The target was a DUF1905 domain-containing protein from Actinomycetes.

Target sequence: MKLRTELVSTGGNTAGFRIPDEAVEALGGGKRPKVAVTVSGFTYRSSIARMGDEYWLGMSQDRRRDAGIEPGQEYDLDIVLDDAVRTVDVPSDLADALAADTSAAATWKSWSYTKQNQVAVGLTGARKPETRAARLAKALAELRS

Starting minibinder: SIEEVFELFFSFMENDGKSKEYREEYRRRLERLIERARRSGGESREYYQLLQDLWELIQDEEEEDEEQ

Co-folded model of the target and the binder:
């Protein structure tokens, strides 16, 4: 998604882009989308969230310095949903099962980082093979339901 | 101050690894701001609204994680 908007100083060393309601809706990532943002050739990962009556996309002072931009001017943003912002190290047995089942893989991708991580940690933390196998089967049953 | 709330807000939104430790750190910082505002009693309505918005944002993230 391409958007031209102002980098607004929010006081002190803080600044962010205001994102119109219709732009957030067009992204399709919900009310708090995780995004990859490109501005002036610099790419960073963040989230957009509502604060007061507006949606905001912040940019730290260090990132503004690296991008060579300053508050008080308009910039062209390229904003995409970033489903890789928080990725879970998927254990190989689960990864193999997901590769073999497109529907389960789609469901897995729809889950939050926390839900994915609970499953992954539960698998890697199992000391006995039969415990790990049971946990994998339970996870796959939920993914296929 | 409003500046402090926005600094906390943008920092929370920009952190990729919103782990339990990060959420607890941000919650503690927010709680200090709320306590200071409660003791002073002279803050603007806008400031209290922003504090509530940020508190709900952090709380919603925790609830989403716990419902897994």
């Amino acid at each position: 998604m391409k958007l031209r908007t102002e980098l607004v100083s929010t006081g002190g060393n803080t600044a962010g882009f205001r994102i119109p309601d219709e732009a957030v809706e067009a992204l399709g990532g919900g009310k708090r989308p995780k995004v990859a943002v490109t501005v002036s050739g610099f790419t960073y990962r963040s989230s957009i969230a509502r604060m007061g009556d507006e949606y905001w996309l912040g940019m730290s002072q260090d990132r503004r310095r690296d991008a060579g931009i300053e508050p008080g001017q308009e910039y062209d943003l390229d904003i995409v949903l970033d489903d890789a912002v928080r990725t879970v190290d998927v254990p190989s047995d689960l990864a193999d099962a997901l590769a073999a089942d497109t529907s389960a893989a789609a469901t897995w991708k729809s889950w939050s980082y926390t839900k994915q991580n609970q499953v992954a940690v539960g698998l890697t933390g199992a000391r006995k093979p039969e415990t790990r196998a049971a946990r994998l089967a339970k996870a796959l049953a939920e993914l296929r339901s | 101050s409003i500046e402090e709330v926005f600094e906390l807000f943008f920092s929370f939104m920009e952190n990729d690894g919103k782990s339990k430790e990060y959420r607890e750190e941000y919650r503690r910082r927010l709680e200090r701001l709320i306590e200071r505002a409660r003791r002073s009693g002279g803050e603007s309505r806008e400031y209290y609204q922003l504090l509530q918005d940020l508190w709900e944002l952090i709380q919603d993230e925790e609830e989403e994680d716990e419902e897994q």

Every structure and binding effect described here was computed, not measured.

## Variant 1

The binder was altered by E to D at position 7, F to W at 9 and L to A at 54, and its predicted grip loosened. Binder F9 had rested against target A49, M51 and W56, and E7 against target T14. Tryptophan may have been too bulky, but no reliable pose emerged to confirm that. The starting sequence remained the working design.

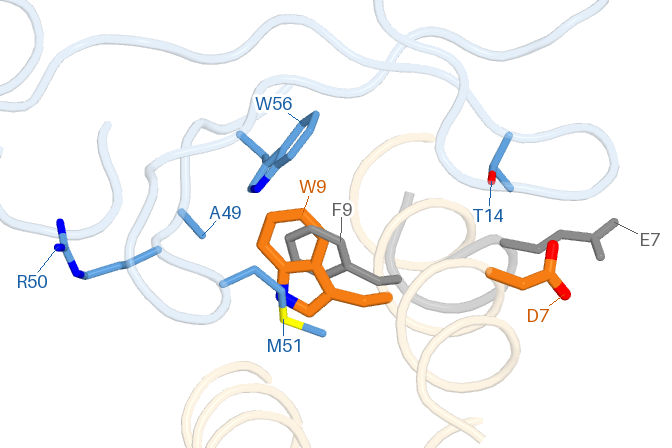
F to W at 9 and E to D at 7, with old side chains gray, new ones orange, and target T14, A49, M51 and W56 blue. These views use one predicted model apiece and draw its polar contacts as dashes; the text counts only contacts that most of the models share.

## Variant 2

Following F to W at position 6, D to L at 16 and K to E at 20, the binder was predicted to bind about as strongly as before. Binder W6 kept the contacts with target T10 and W56 and added M51, while L16 only grazed target S47. Any benefit may have been offset by the other mutations, and none was kept.

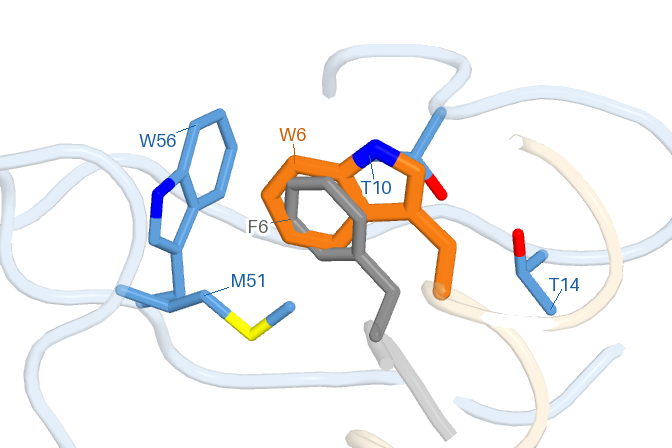
F to W at 6, beside target T10, M51 and W56.

## Variant 3

Under M to N at position 13 and D to P at 16, modelled binding was essentially unaffected. The pose shifted: binder N13 lost methionine's packing against target R32 and A49 but made backbone hydrogen bonds to S46 and S47, while P16 met target K34 and S46. The exchange apparently balanced out, and the working design stood.

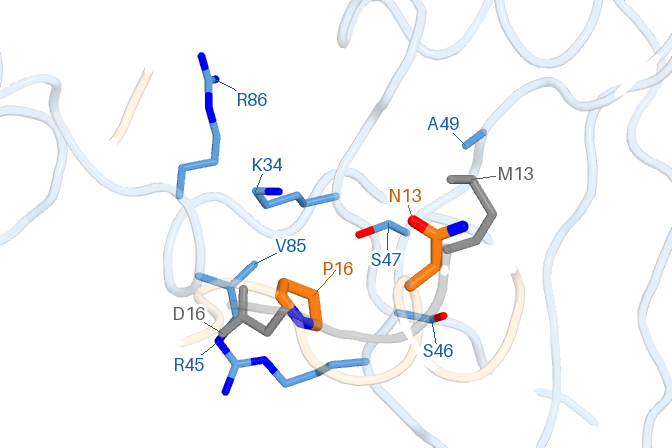
M to N at 13 and D to P at 16, near target K34, S46 and S47.

## Variant 4

V to L at position 5, L to I at 57 and D to F at 65 brought a predicted gain in affinity, and this became the working design. The longer binder L5 settled against target M51, which valine had only brushed. Binder I57 still lay against target R32 but lost leucine's backbone bond to it and its contact with A49; F65 found no lasting partner. Covering M51 may have helped, as may a new salt bridge from binder D16 to target R45.

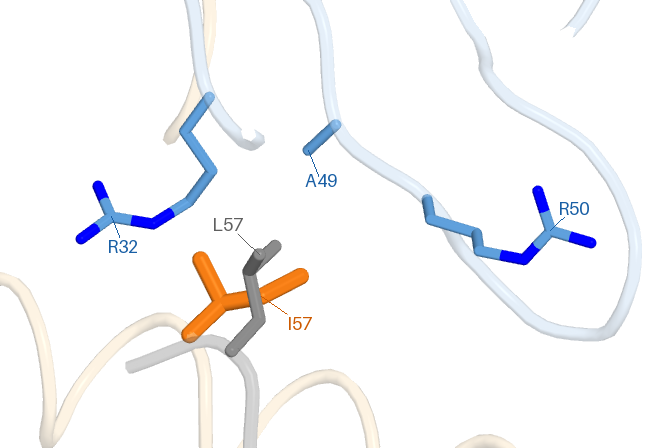
L to I at 57, beside target R32, A49 and R50.

## Variant 5

For the variant with R to E at position 32, D to E at 60 and E to R at 67, computed affinity stayed about level. Binder residue 60 traded a salt bridge with target K31 for one with target R32, plausibly an even swap. The other new side chains made no stable contact, and nothing was carried forward.

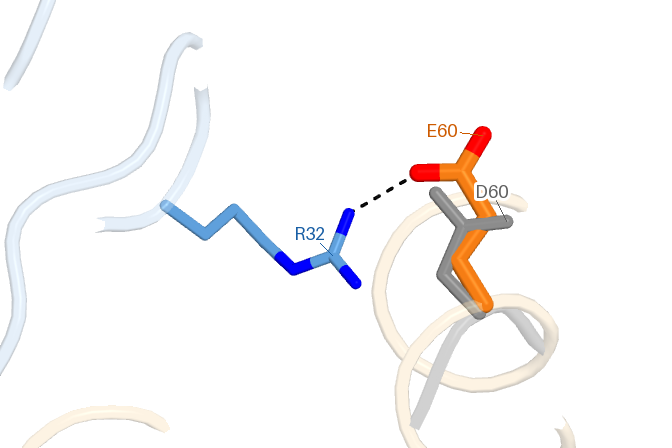
D to E at 60 beside target R32, with the old binder laid onto the new pose.

## Variant 6

The binder received F to W at position 10 and M to S at 13, and its predicted grip loosened sharply. Binder F10 had fitted among target T10, A15, G16, W56 and G58, and M13 had covered target S47 and A49. No dependable pose formed. A larger ring might crowd the first site, while serine would leave the second underfilled. Both were dropped.

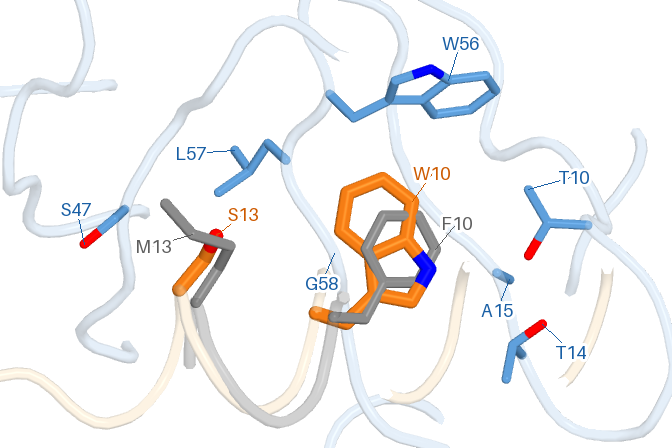
F to W at 10 and M to S at 13, overlaid on the earlier pose near target A15, S47 and W56.

## Variant 7

Following E to L at position 3, F to D at 9 and F to E at 10, the binder was predicted to bind far more weakly and was set aside. It could not be placed reliably. Both phenylalanines had leaned on target W56, where burying carboxylates would probably be costly. Binder E3 had also hydrogen-bonded to the target G12 backbone, which a leucine side chain cannot do.

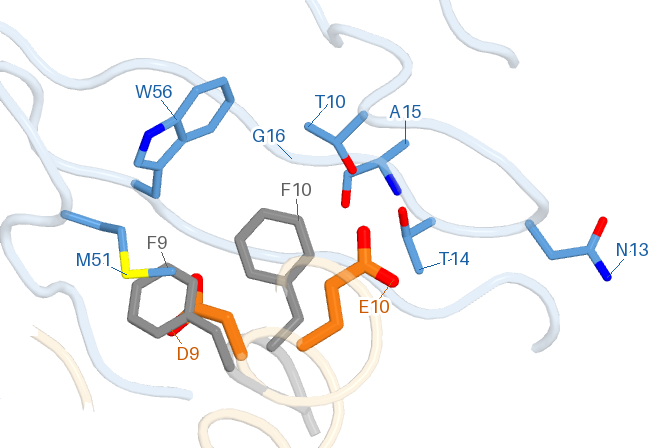
F to D at 9 and F to E at 10, overlaid on the earlier pose near target A15, M51 and W56.

## Variant 8

Under F to E at position 9 and E to D at 64, modelled binding was much worse, and neither was kept. There was no convincing pose. A charge facing target A49, M51 and W56 seemed the likelier cause, although shortening binder E64 could also have broken its salt bridge with target R32.

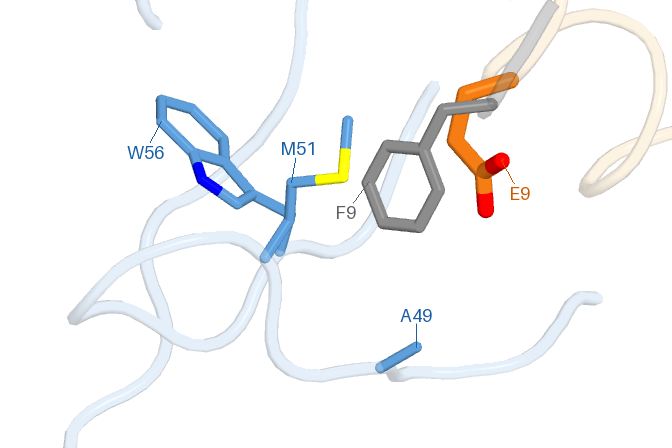
F to E at 9, overlaid on the earlier pose near target A49, M51 and W56.

## Variant 9

E to D at position 14, L to G at 54, D to L at 60 and E to D at 64 brought a large predicted loss in affinity and were discarded. Binder E14 had reached both target R63 and the S60 backbone, perhaps too far for aspartate. Salt bridges to target K31 and R32 were also at stake, and glycine tends to destabilize helices. With four mutations and no trustworthy pose, the causes were inseparable.

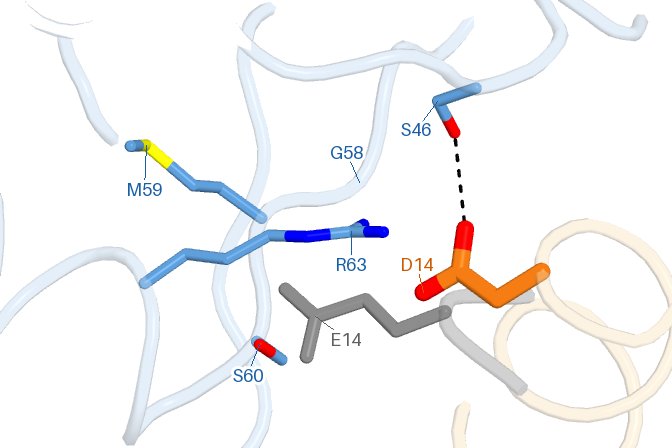
E to D at 14, beside target M59, S60 and R63.

## Variant 10

For the variant with F to W at position 6 and D to E at 60, computed affinity rose, making it the working design. Binder W6 again spanned target T10, M51 and W56, and residue 60 switched from target K31 to R32. The broader ring was a plausible contributor, though both mutations had appeared earlier, in different company, without a net gain.

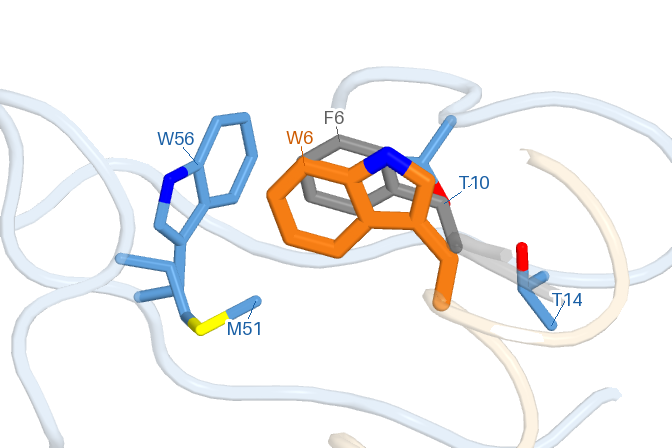
F to W at 6, against target T10, M51 and W56.

## Variant 11

The binder was altered by G to E at position 17, S to T at 19, Q to R at 49 and E to R at 56. Its predicted grip tightened, and all four were carried forward. Where glutamine had had no steady partner, binder R49 lay against target G52 and formed a salt bridge with target D53. That seemed the clearest explanation, since E17 only skimmed target Y113, and T19 and R56 made no lasting contact.

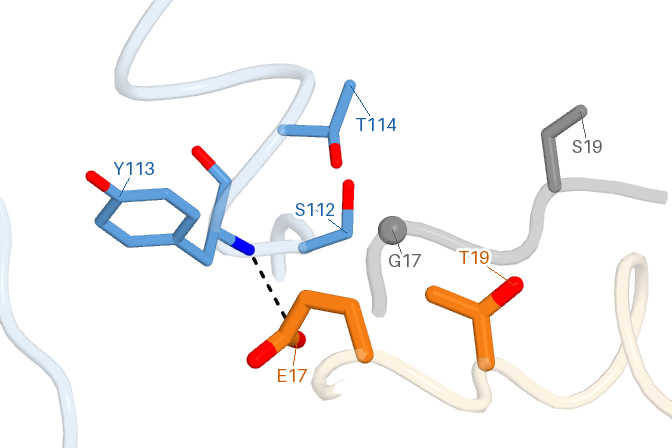
G to E at 17 and S to T at 19, near target S112, Y113 and T114.

## Variant 12

Following F to Q at position 9, M to S at 13, L to S at 50 and E to D at 60, the binder was predicted to bind far more weakly. Three nonpolar side chains that had covered target S47, A49, M51 and W56 became polar together, probably dismantling much of the hydrophobic interface. No credible pose remained, and the working design was unchanged.

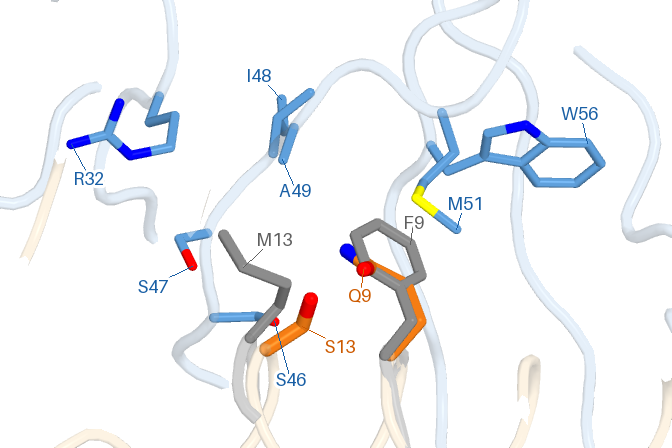
M to S at 13 and F to Q at 9, overlaid on the earlier pose near target S47, A49, M51 and W56.

## Variant 13

Under W to F at position 6, E to D at 17 and L to F at 50, modelled binding was worse, and the variant was dropped. Binder F6 touched the same residues as tryptophan, including target M51, while F50 added target G52 and D17 still grazed target Y113. Binder M13 lost a hydrogen bond to target S47, and I57 left target M51, but the contacts offered no clear explanation.

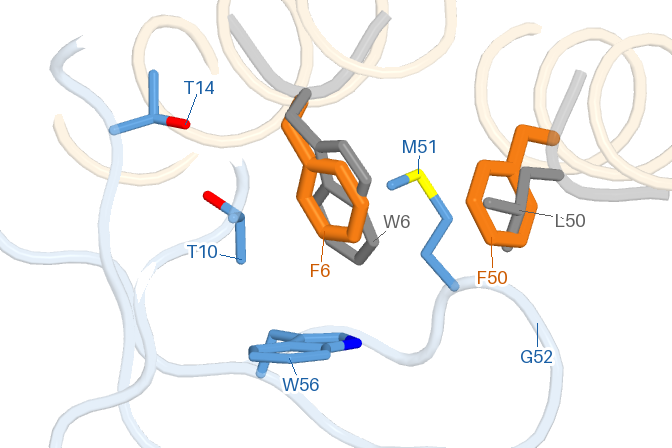
W to F at 6 and L to F at 50, beside target T10, M51, G52 and W56.

## Variant 14

E to R at positions 7 and 17, L to A at 54 and E to D at 60 gave a predicted loss in affinity and were not retained. Binder R17 gained a salt bridge with target D89, but residue 60 lost its bridges to target K31 and R32, and F9 came away from target W56. Those losses may have outweighed the new pairing.

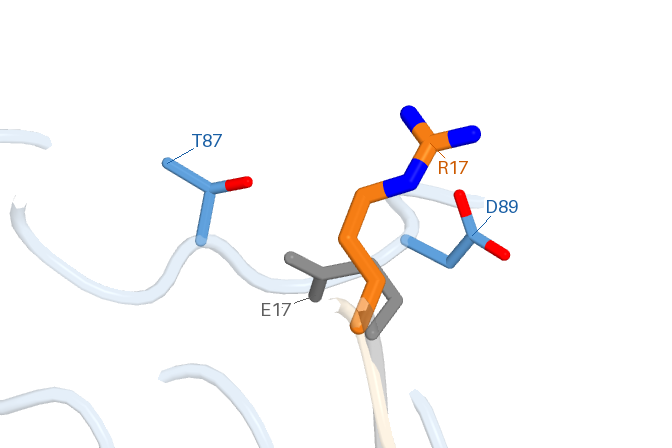
E to R at 17 near target T87 and D89, with the old binder laid onto the new pose.

## Variant 15

For the variant with W to F at position 6, E to K at 7, F to L at 9 and R to K at 38, computed affinity fell steeply, so the working design stood. Binder L9 held target M51 but no longer reached A49 or W56, and K7 scarcely met target T14. Although no mutation was isolated, this suggested that position 9 needed the ring's shape as well as its hydrophobicity.

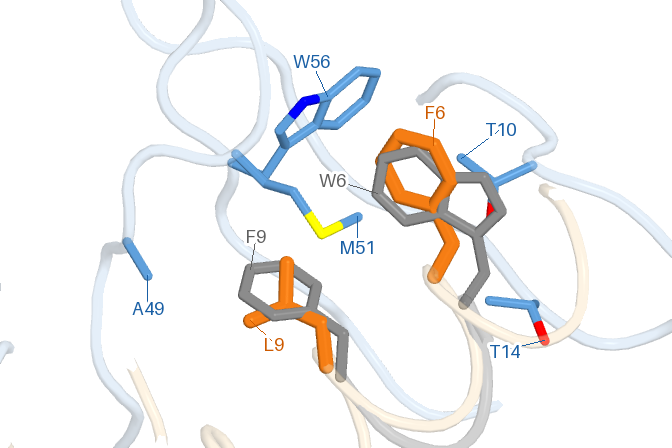
W to F at 6 and F to L at 9, beside target T10, A49, M51 and W56.

## Variant 16

The binder received E to D at positions 17 and 60. Its predicted grip tightened, and it became the working design. Binder D17 hydrogen-bonded to target T114 and L5 returned to target M51, apparently compensating for the salt bridges lost at 60. D17 had not made that bond in variant 13, so it seemed to depend on context.

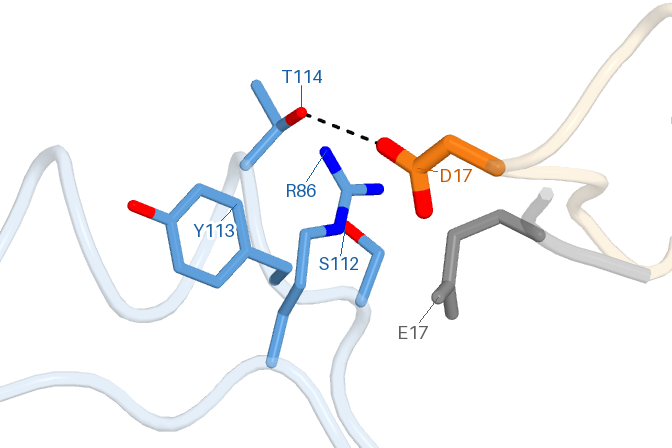
E to D at 17, beside target Y113 and T114.

## Variant 17

Following D to L at position 16 and K to E at 20, the binder was predicted to bind more weakly, and the pair was rejected. Both new side chains made only glancing contacts, while binder L5 left target M51 and E14 lost its hold on target G58 and the M59 backbone. This supported the idea that the same pair had masked a benefit from W6 in variant 2.

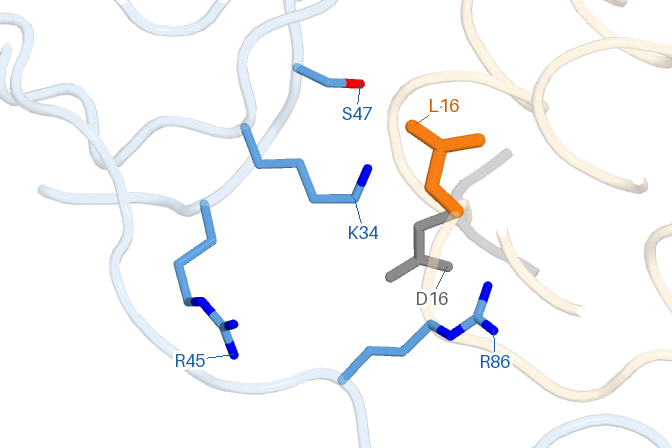
D to L at 16, near target K34, R45, S47 and R86.

## What the predictions favored

Variant 16 was the best overall, with far better predicted binding than the start. It carried L5, W6, D17, T19, R49, R56, I57 and F65 as its mutations.

Final sequence: SIEELWELFFSFMENDDKTKEYREEYRRRLERLIERARRSGGESREYYRLLQDLWRIIQDEEEEFEEQ

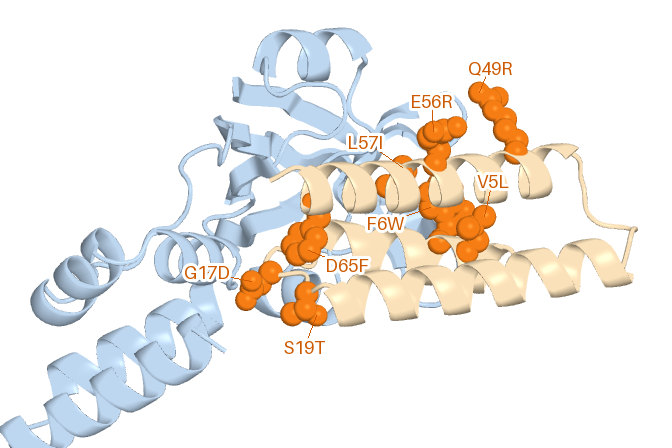
The final complex, with the target pale blue, the binder pale orange and side chains differing from the start as orange spheres.

The predictions favored a hydrophobic face on the binder's first helix, with W6, F9 and F10 around target W56 and M13 over target S47 and A49, although asparagine at 13 was tolerated alongside proline at 16. Aliphatic side chains at binder positions 5, 50, 54 and 57 completed the cover of target M51.

Around that core, the favored designs matched the target's polar groups: binder E14 with target R63 and the nearby backbone, R49 with target D53, D17 with target T114, and E61 and E64 with target R32. Extra salt bridges did not reliably improve predicted binding.

Since mutations always came in groups, the individual preferences remained inferences. The clearest thing to avoid was replacing binder F9 or F10: every variant that did so had weaker predicted binding, whether the substitute was larger, smaller, polar or charged.